Client: The target is a glutaredoxin family protein from Chloroflexota.

Its sequence is: MMQVTLYSKPGCMLCDELKAILTELQAELDELELTINERNIEADAEDFARYRYLIPVLDLEEGGLLYPPHTWATVRNALIAAHRQAS

The starting nanobody is: QVQLVESGGGSVQAGGSLRLSCAASGQTDDILTMGWFRQAPGKEREGVAALLIYYGITYYADSVKGRFTVSLDNAKNTVYLQMNSLKPEDTALYYCAAAHAAYAPGLTEGYYDYWGQGTQVTVSA

A model of the two together, with the target as the first chain:
């Protein structure tokens, strides 16, 4: 089971695009058993201070942080690399 | 698609300085991270420094913080590693790496798409 966190906010078009990429990859790479947790940075002062100019940010936990720009290919490679590192 | 060529390695006494260069050529427009790695004899390759190009953010391994500085010359598509206060423990083959993703802290080799052949740095006591 692999968990990732998407740091986002309401009305963020790029955040919606990354979420769509993640949802597609979740189905395609079912061996990862990917769980996507979404966090609204406006709900937490520390998150807002840290990510306000960086969203959407993908937190791969032990795999680190993936900053914009995001593409299907870069997100896919990051998920696979993070999974291999955790093995 | 992207070729990386390191240079600037050599031999130096402890306390000395060297500057490594990594010239990138090919389709470099969508490279978002440049990193430096090293492999000492009998050890695994480890991340040394990384630069997230668009954001200008740098990361360093604890063992080199305050001594090494990574920088970029956009006009020359060249990344530098300035190594000061060198120690014998810094002796290693140093590799340049590049990635299409902006990965933080950029010190994990599995995220990099392109690698140079390495340049040797030898620090004598």
């Amino acid at each position: 089971m692999m968990q990732v966190t998407l740091y986002s906010k309401p009305g963020c078009m790029l955040c919606d695009e990354l979420k769509a990429i993640l949802t597609e990859l979740q189905a395609e790479l079912d061996e990862l058993e990917l769980t996507i947790n979404e966090r609204n940075i406006e709900a937490d002062a520390e998150d807002f201070a840290r990510y306000r100019y960086l969203i959407p940010v993908l937190d791969l936990e032990e795999g680190g942080l993936l900053y914009p720009p995001h593409t299907w290919a870069t997100v896919r490679n990051a998920l696979i690399a993070a999974h291999r590192q955790a093995s | 698609q992207v070729q990386l060529v390191e240079s600037g390695g050599g031999s130096v006494q402890a306390g000395g300085s060297l500057r490594l260069s990594c010239a990138a050529s090919g389709q470099t427009d969508d490279i978002l991270t440049m990193g430096w790695f090293r492999q000492a004899p009998g050890k695994e390759r480890e991340g040394v420094a990384a630069l997230l190009i668009y954001y200008g953010i740098t990361y360093y391994a604890d063992s080199v913080k305050g001594r090494f500085t990574v920088s970029l010359d956009n006009a020359k598509n060249t990344v530098y590693l300035q190594m000061n206060s060198l120690k014998p423990e810094d002796t290693a083959l140093y590799y340049c790496a590049a990635a299409h993703a902006a990965y933080a802290p950029g010190l994990t080799e599995g995220y990099y798409d392109y690698w140079g052949q390495g340049t040797q740095v030898t620090v004598s006591a």

Consultant: Every structure described here, and every rise, fall or lack of change in affinity, is computed rather than measured.

Client: Numbering sequentially along each chain, what happens with phenylalanine in place of Ile57, in the binder's CDR2?

Consultant: Predicted affinity increases. Isoleucine only grazes the target's Tyr67, a strand residue, whereas phenylalanine rests against it. The larger, flat side chain probably reaches the tyrosine ring better and covers more of it. This design becomes the parent sequence, the one that further substitutions are made on and compared with.

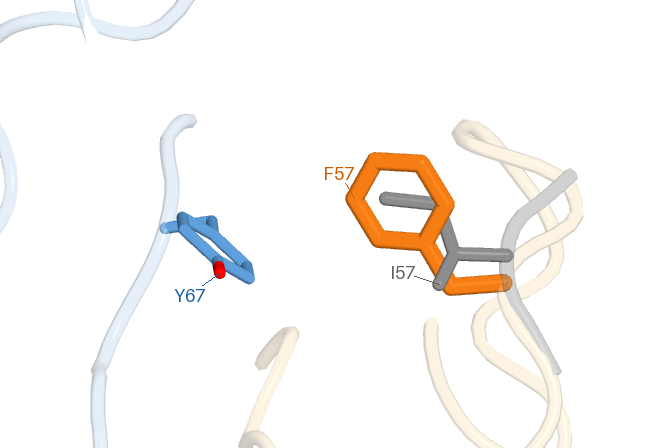
Phenylalanine (orange) in place of the binder's Ile57 (gray), with the target's Tyr67 (blue). Throughout, dashed lines are the polar contacts of just the one model drawn; a bond that most other predictions lack is treated as absent in the text.

Client: And leucine in place of Thr108, in CDR3?

Consultant: Predicted affinity is about the same, so Thr108 stays. Leucine lies against the target's helical Gln85, which threonine scarcely reaches. A hydrophobic group may have little to gain from a flexible, polar partner.

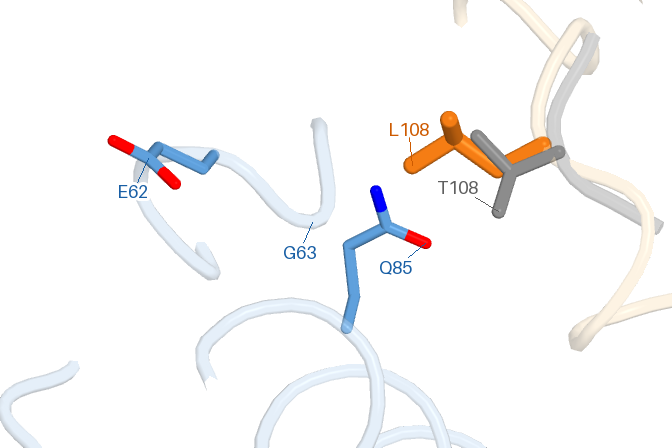
Leucine in place of Thr108, with the target's Glu62, Gly63 and Gln85.

Client: What about phenylalanine in place of Tyr55, in CDR2?

Consultant: It decreases predicted affinity. Tyrosine sits against the target's Leu54 and Tyr67 and forms a hydrogen bond to the backbone of its Pro68. Phenylalanine contacts all three but has no hydroxyl for that bond, which is the likely cost. Tyr55 is kept.

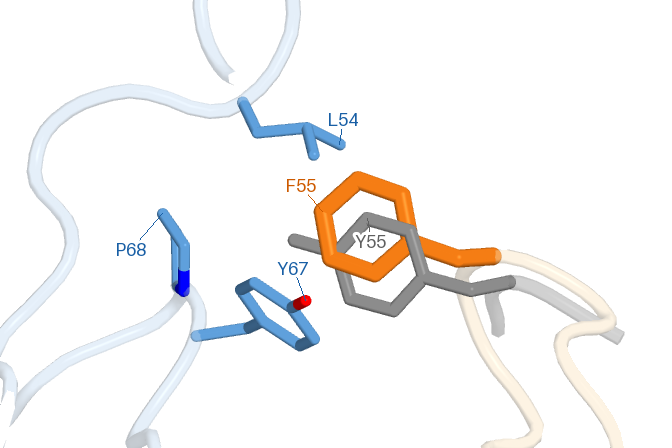
Phenylalanine in place of Tyr55, with the target's Leu54, Tyr67 and Pro68.

Client: How does glycine in place of Ala102, in CDR3, fare?

Consultant: Predicted affinity decreases sharply, and Ala102 stays. Alanine lies against the target's Tyr67, and their backbones share a hydrogen bond. With glycine, the binder cannot be placed reliably, so there are no new contacts to compare. Glycine could form the same bond in principle, but losing the methyl group may both remove packing and loosen the loop.

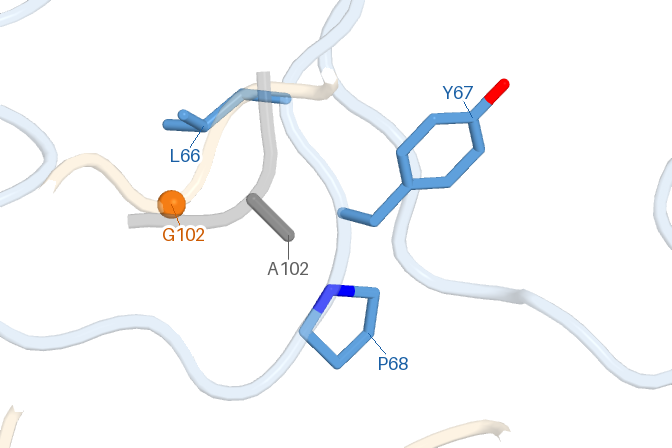
Glycine in place of Ala102, with the target's Leu66, Tyr67 and Pro68.

Client: In the same loop, what does tyrosine in place of Ala104 do?

Consultant: It leaves predicted affinity essentially unchanged. Either residue makes a backbone hydrogen bond with the target's Leu65 and contacts its Tyr67. The ring seems to fit without finding a new partner, and the parent sequence stays as it is.

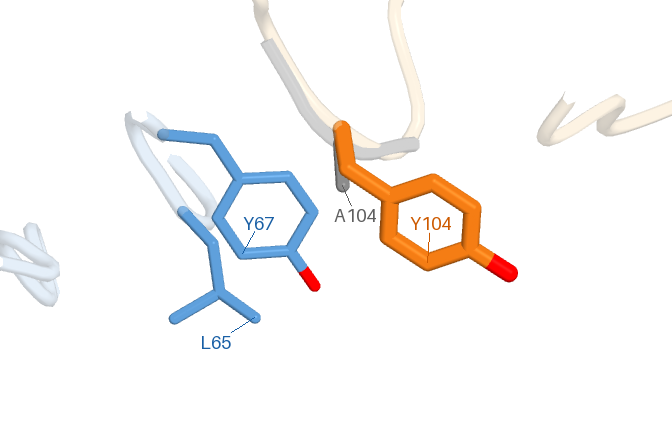
Tyrosine in place of Ala104, with the target's Leu65 and Tyr67.

Client: And phenylalanine in place of Tyr111, further along CDR3?

Consultant: Predicted affinity increases. Tyrosine lies against the target's Gly63, Ala78 and Ala81, with hydrogen bonds to the Gly63 backbone and to Gln85. Phenylalanine gives up those bonds, keeps the packing and adds the target's Ala82. This alanine-rich helix face probably suits a wholly nonpolar ring, and the hydroxyl's bonds may not repay the cost of taking it out of water. Phe111 joins the parent sequence.

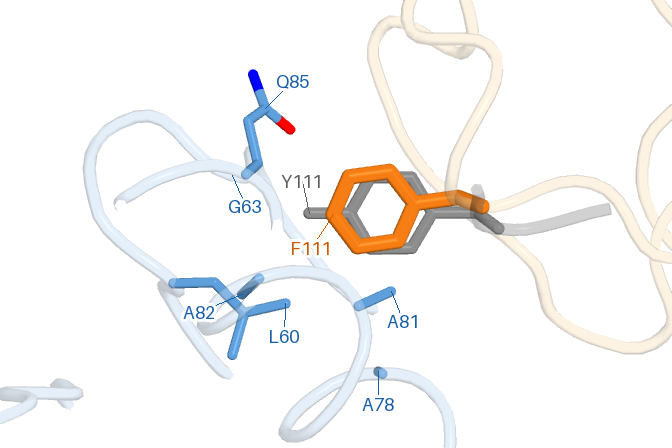
Phenylalanine in place of Tyr111, with the target's Leu60, Gly63, Ala78, Ala81, Ala82 and Gln85.

Client: What comes of valine in place of Pro105, in CDR3?

Consultant: A large decrease in predicted affinity, so proline stays. It only brushes the target's Gly64, and valine makes no lasting contact. Elsewhere, the binder's Ala104 gains packing with the target's Leu65, while its Phe57 loses a contact it has in the parent sequence with the target's Leu54. Proline restricts the backbone, so its value may lie in shaping the loop.

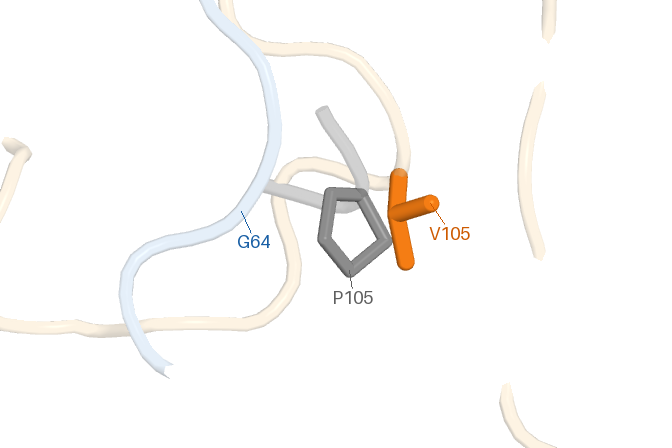
Valine in place of Pro105, with the target's Gly64.

Client: Back in CDR2, what about arginine in place of Phe57?

Consultant: Predicted affinity decreases. Phenylalanine rests on the target's Leu54 and Tyr67. Arginine keeps the Leu54 contact but meets Tyr67 through a hydrogen bond, and the binder's Ala102 also loses its packing against that tyrosine. A polar link seems a poor exchange for nonpolar cover of the ring, and Phe57 remains.

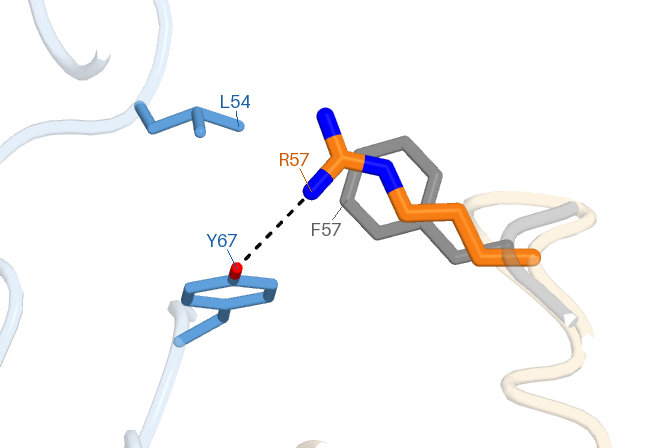
Arginine in place of Phe57, with the target's Leu54 and Tyr67.

Client: And asparagine in place of Leu52, also in CDR2?

Consultant: Predicted affinity holds roughly steady. Leucine sits against the target's Tyr67, which the more polar asparagine hardly meets, but the binder's Tyr54 picks up a contact with the target's Pro69. The loss and gain may offset each other. The parent sequence keeps Leu52.

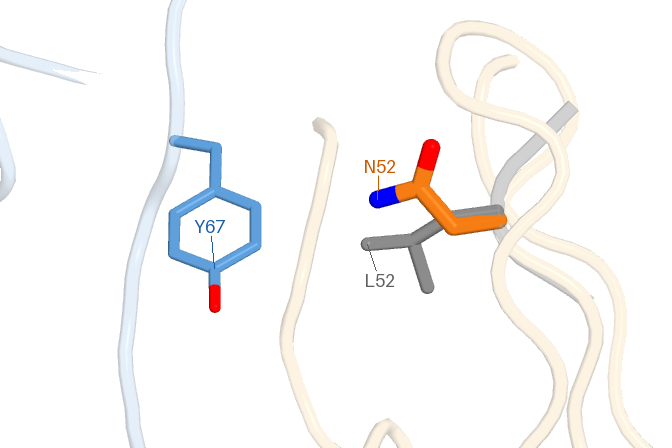
Asparagine in place of Leu52, with the target's Tyr67.

Client: What is the effect of isoleucine in place of Tyr103, in CDR3?

Consultant: It increases predicted affinity, and Ile103 is carried forward. Tyrosine contacts the target's Leu60 and Leu66, isoleucine only Leu66, and the binder's Phe57 loses touch with the target's Leu54. These losses do not explain the gain. Possibly a compact, beta-branched residue favors an extended backbone here, between the two binder residues that hydrogen-bond to the target's strand.

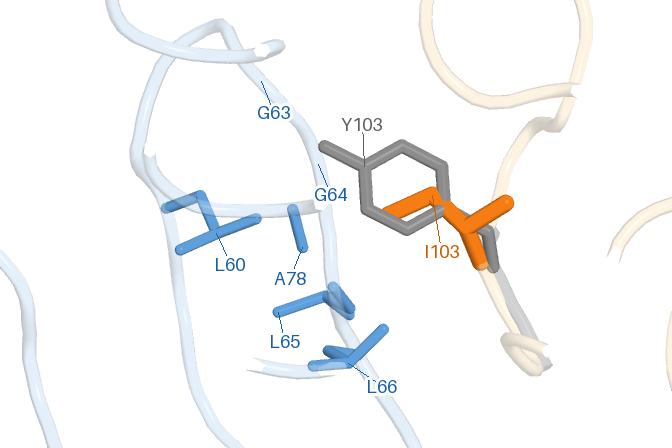
Isoleucine in place of Tyr103, with the target's Leu60, Gly63, Gly64, Leu65, Leu66 and Ala78.

Client: What about a design with two CDR3 substitutions, tyrosine in place of Ala104 and glycine in place of Thr108?

Consultant: Together they increase predicted affinity, and both enter the parent sequence. Tyrosine keeps alanine's backbone bond to the target's Leu65 and its contact with the target's Tyr67. Glycine, like threonine, only skims the target's Gln85. The contacts therefore offer no explanation. Tyrosine alone is neutral in an earlier parent sequence, but glycine is not examined alone, so neither can take the credit.

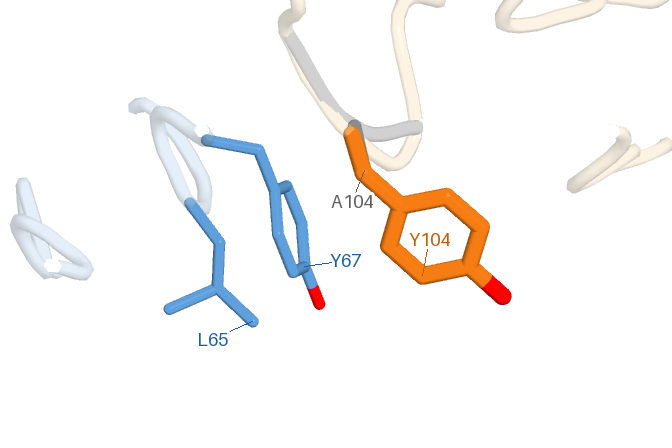
Tyrosine in place of Ala104, with the target's Leu65 and Tyr67.

Client: How does leucine in place of Phe111 turn out?

Consultant: Predicted affinity decreases greatly. Phenylalanine spans the target's Gly63, Ala78, Ala81 and Ala82, while leucine retains only Ala78. A new contact between the binder's Ala101 and the target's Thr74 does not make up for it. Being hydrophobic is apparently not enough without the breadth of a ring, so Phe111 stays.

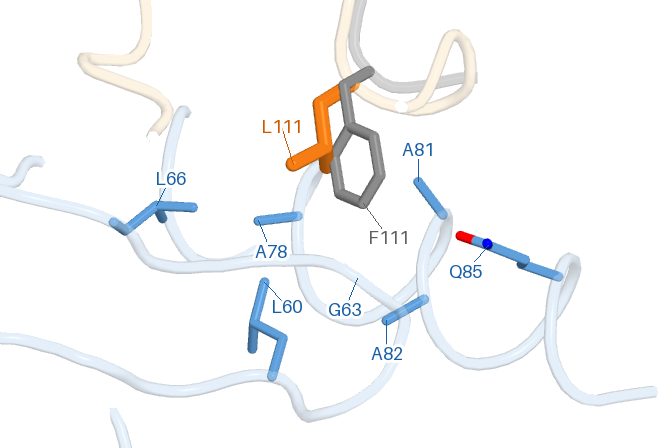
Leucine in place of Phe111, with the target's Leu60, Gly63, Leu66, Ala78, Ala81, Ala82 and Gln85.

Client: And tyrosine in place of Ile103, restoring the starting residue?

Consultant: That brings a steep decrease in predicted affinity. Isoleucine rests on the target's Leu66, whereas tyrosine now lies against the target's Gly63 and Gly64 and hydrogen-bonds to the Gly63 backbone. It does not recover its earlier leucine contacts, perhaps because the altered loop accommodates the ring differently. Both comparisons favor Ile103, which is retained.

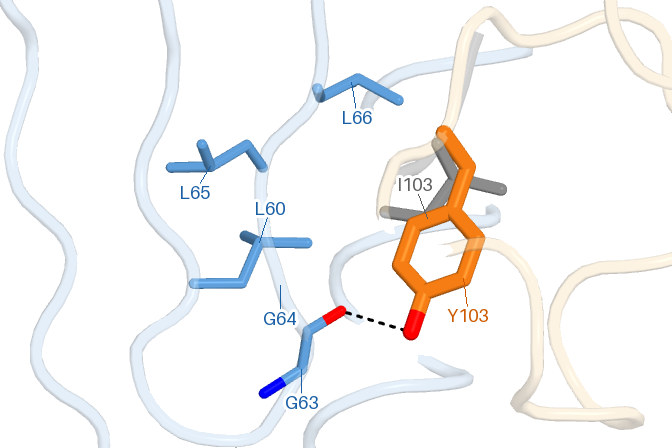
Tyrosine in place of Ile103, with the target's Leu60, Gly63, Gly64, Leu65 and Leu66.

Client: What does methionine in place of Tyr104 do?

Consultant: It decreases predicted affinity, so tyrosine stays. The backbone bond to the target's Leu65 survives, but the packing against its Tyr67 is gone. A flexible chain probably settles against that ring less readily than another ring does.

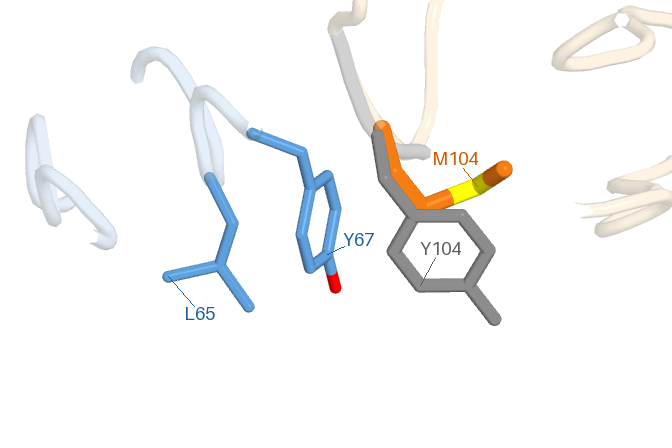
Methionine in place of Tyr104, with the target's Leu65 and Tyr67.

Client: And leucine in place of Tyr104?

Consultant: Predicted affinity decreases here too, and Tyr104 is kept. Leucine likewise holds the bond to the target's Leu65 and loses its Tyr67. Since even alanine makes that contact, shape seems to matter more than bulk or hydrophobicity.

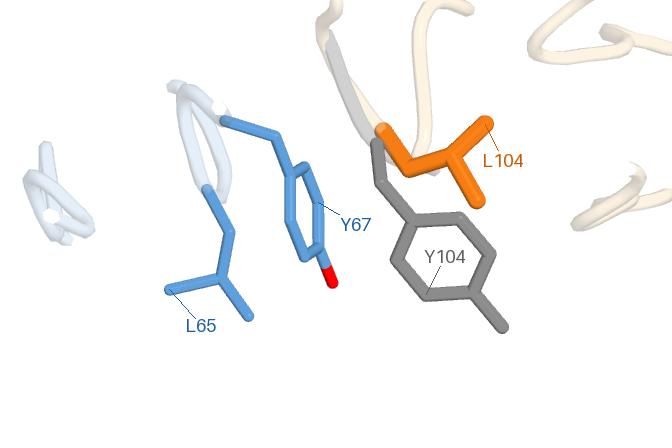
Leucine in place of Tyr104, with the target's Leu65 and Tyr67.

Client: What happens with glutamate in place of Phe111?

Consultant: There is a large decrease in predicted affinity. The ring's contacts with the target's Gly63 and helical alanines vanish, and glutamate finds no stable partner. The binder shifts on the target, and its Ile103 comes away from the target's Leu66. A charge is probably costly to bury against this nonpolar patch. Phe111 remains.

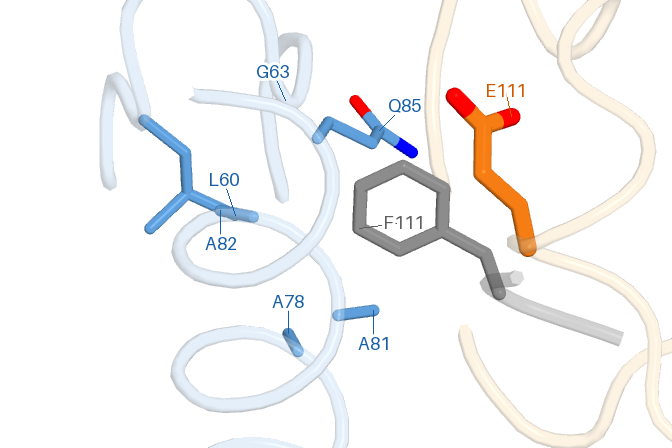
Glutamate in place of Phe111, with the target's Leu60, Gly63, Ala78, Ala81, Ala82 and Gln85.

Client: How about serine in place of Pro105?

Consultant: Predicted affinity decreases sharply, so Pro105 is retained. Serine lightly touches the target's Gly63 and Gly64, much as proline does Gly64, so direct contact does not account for it. With both polar serine and nonpolar valine faring poorly, proline's backbone constraint is the likelier explanation.

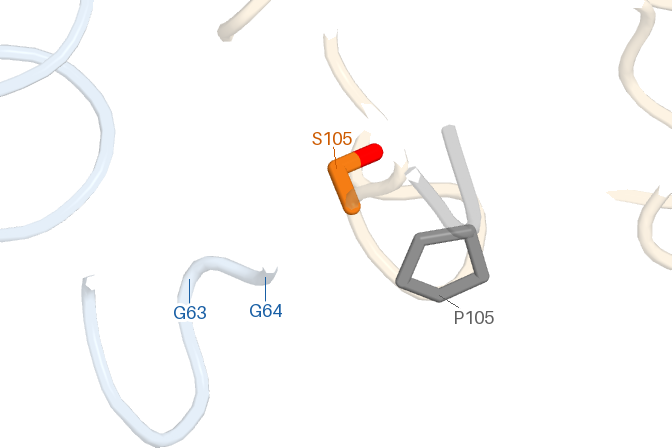
Serine in place of Pro105, with the target's Gly63 and Gly64.

Client: And valine in place of His100, in CDR3?

Consultant: This greatly decreases predicted affinity, and His100 stays. Histidine has only a glancing contact with the target's Thr74, and the valine design has no dependable modelled position on the target. Histidine may support the loop's conformation, but the contacts cannot establish that.

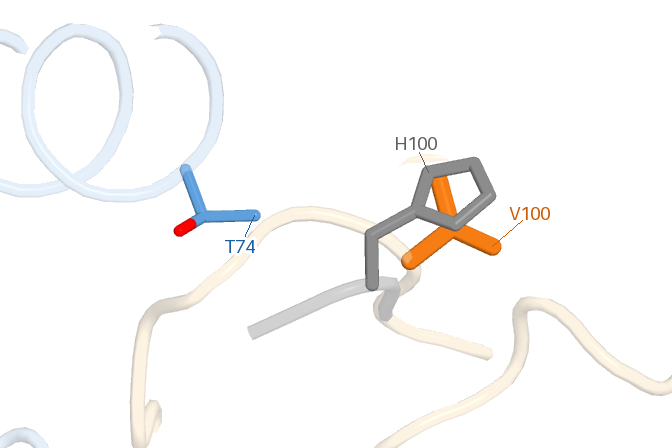
Valine in place of His100, overlaid on the parent sequence's pose, with the target's Thr74.

Client: Which design is best overall?

Consultant: The one with phenylalanine in place of Ile57, isoleucine in place of Tyr103, tyrosine in place of Ala104, glycine in place of Thr108 and phenylalanine in place of Tyr111. Its predicted affinity is far higher than the starting nanobody's, and its interface is modelled with confidence.

Its sequence is: QVQLVESGGGSVQAGGSLRLSCAASGQTDDILTMGWFRQAPGKEREGVAALLIYYGFTYYADSVKGRFTVSLDNAKNTVYLQMNSLKPEDTALYYCAAAHAAIYPGLGEGFYDYWGQGTQVTVSA

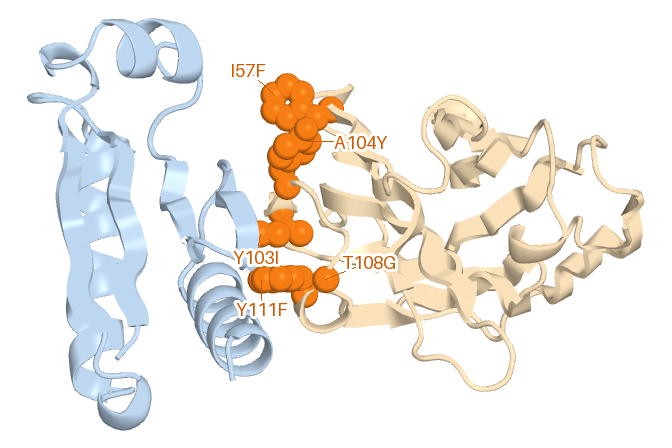
The whole final complex, with the target pale blue, the binder pale orange and the side chains that differ from the start as orange spheres.

Client: What does this target want from a binder?

Consultant: The predictions favor a CDR3 that pairs with the target's strand, through backbone bonds from binder positions 102 and 104 to the target's Tyr67 and Leu65. Alanine suits 102, and isoleucine at 103 suits the target's Leu66. Tyrosine at 104 does better than methionine or leucine, though its gain over alanine appears only alongside glycine at 108.

They also favor surrounding the target's Tyr67 with nonpolar and aromatic groups. In CDR2, that means phenylalanine at 57 and tyrosine at 55, whose hydroxyl can reach the target's Pro68 backbone, while position 52 is more forgiving. Against the target's Ala78, Ala81 and Ala82, the preferred residue is phenylalanine at binder position 111.

For predicted affinity, avoid leucine or glutamate at the binder's 111, arginine at 57, tyrosine at 103 and loss of the hydroxyl at 55. Keep its His100, Ala102 and Pro105 as well: their side chains are small or make little contact, yet every replacement tried brings a large predicted loss.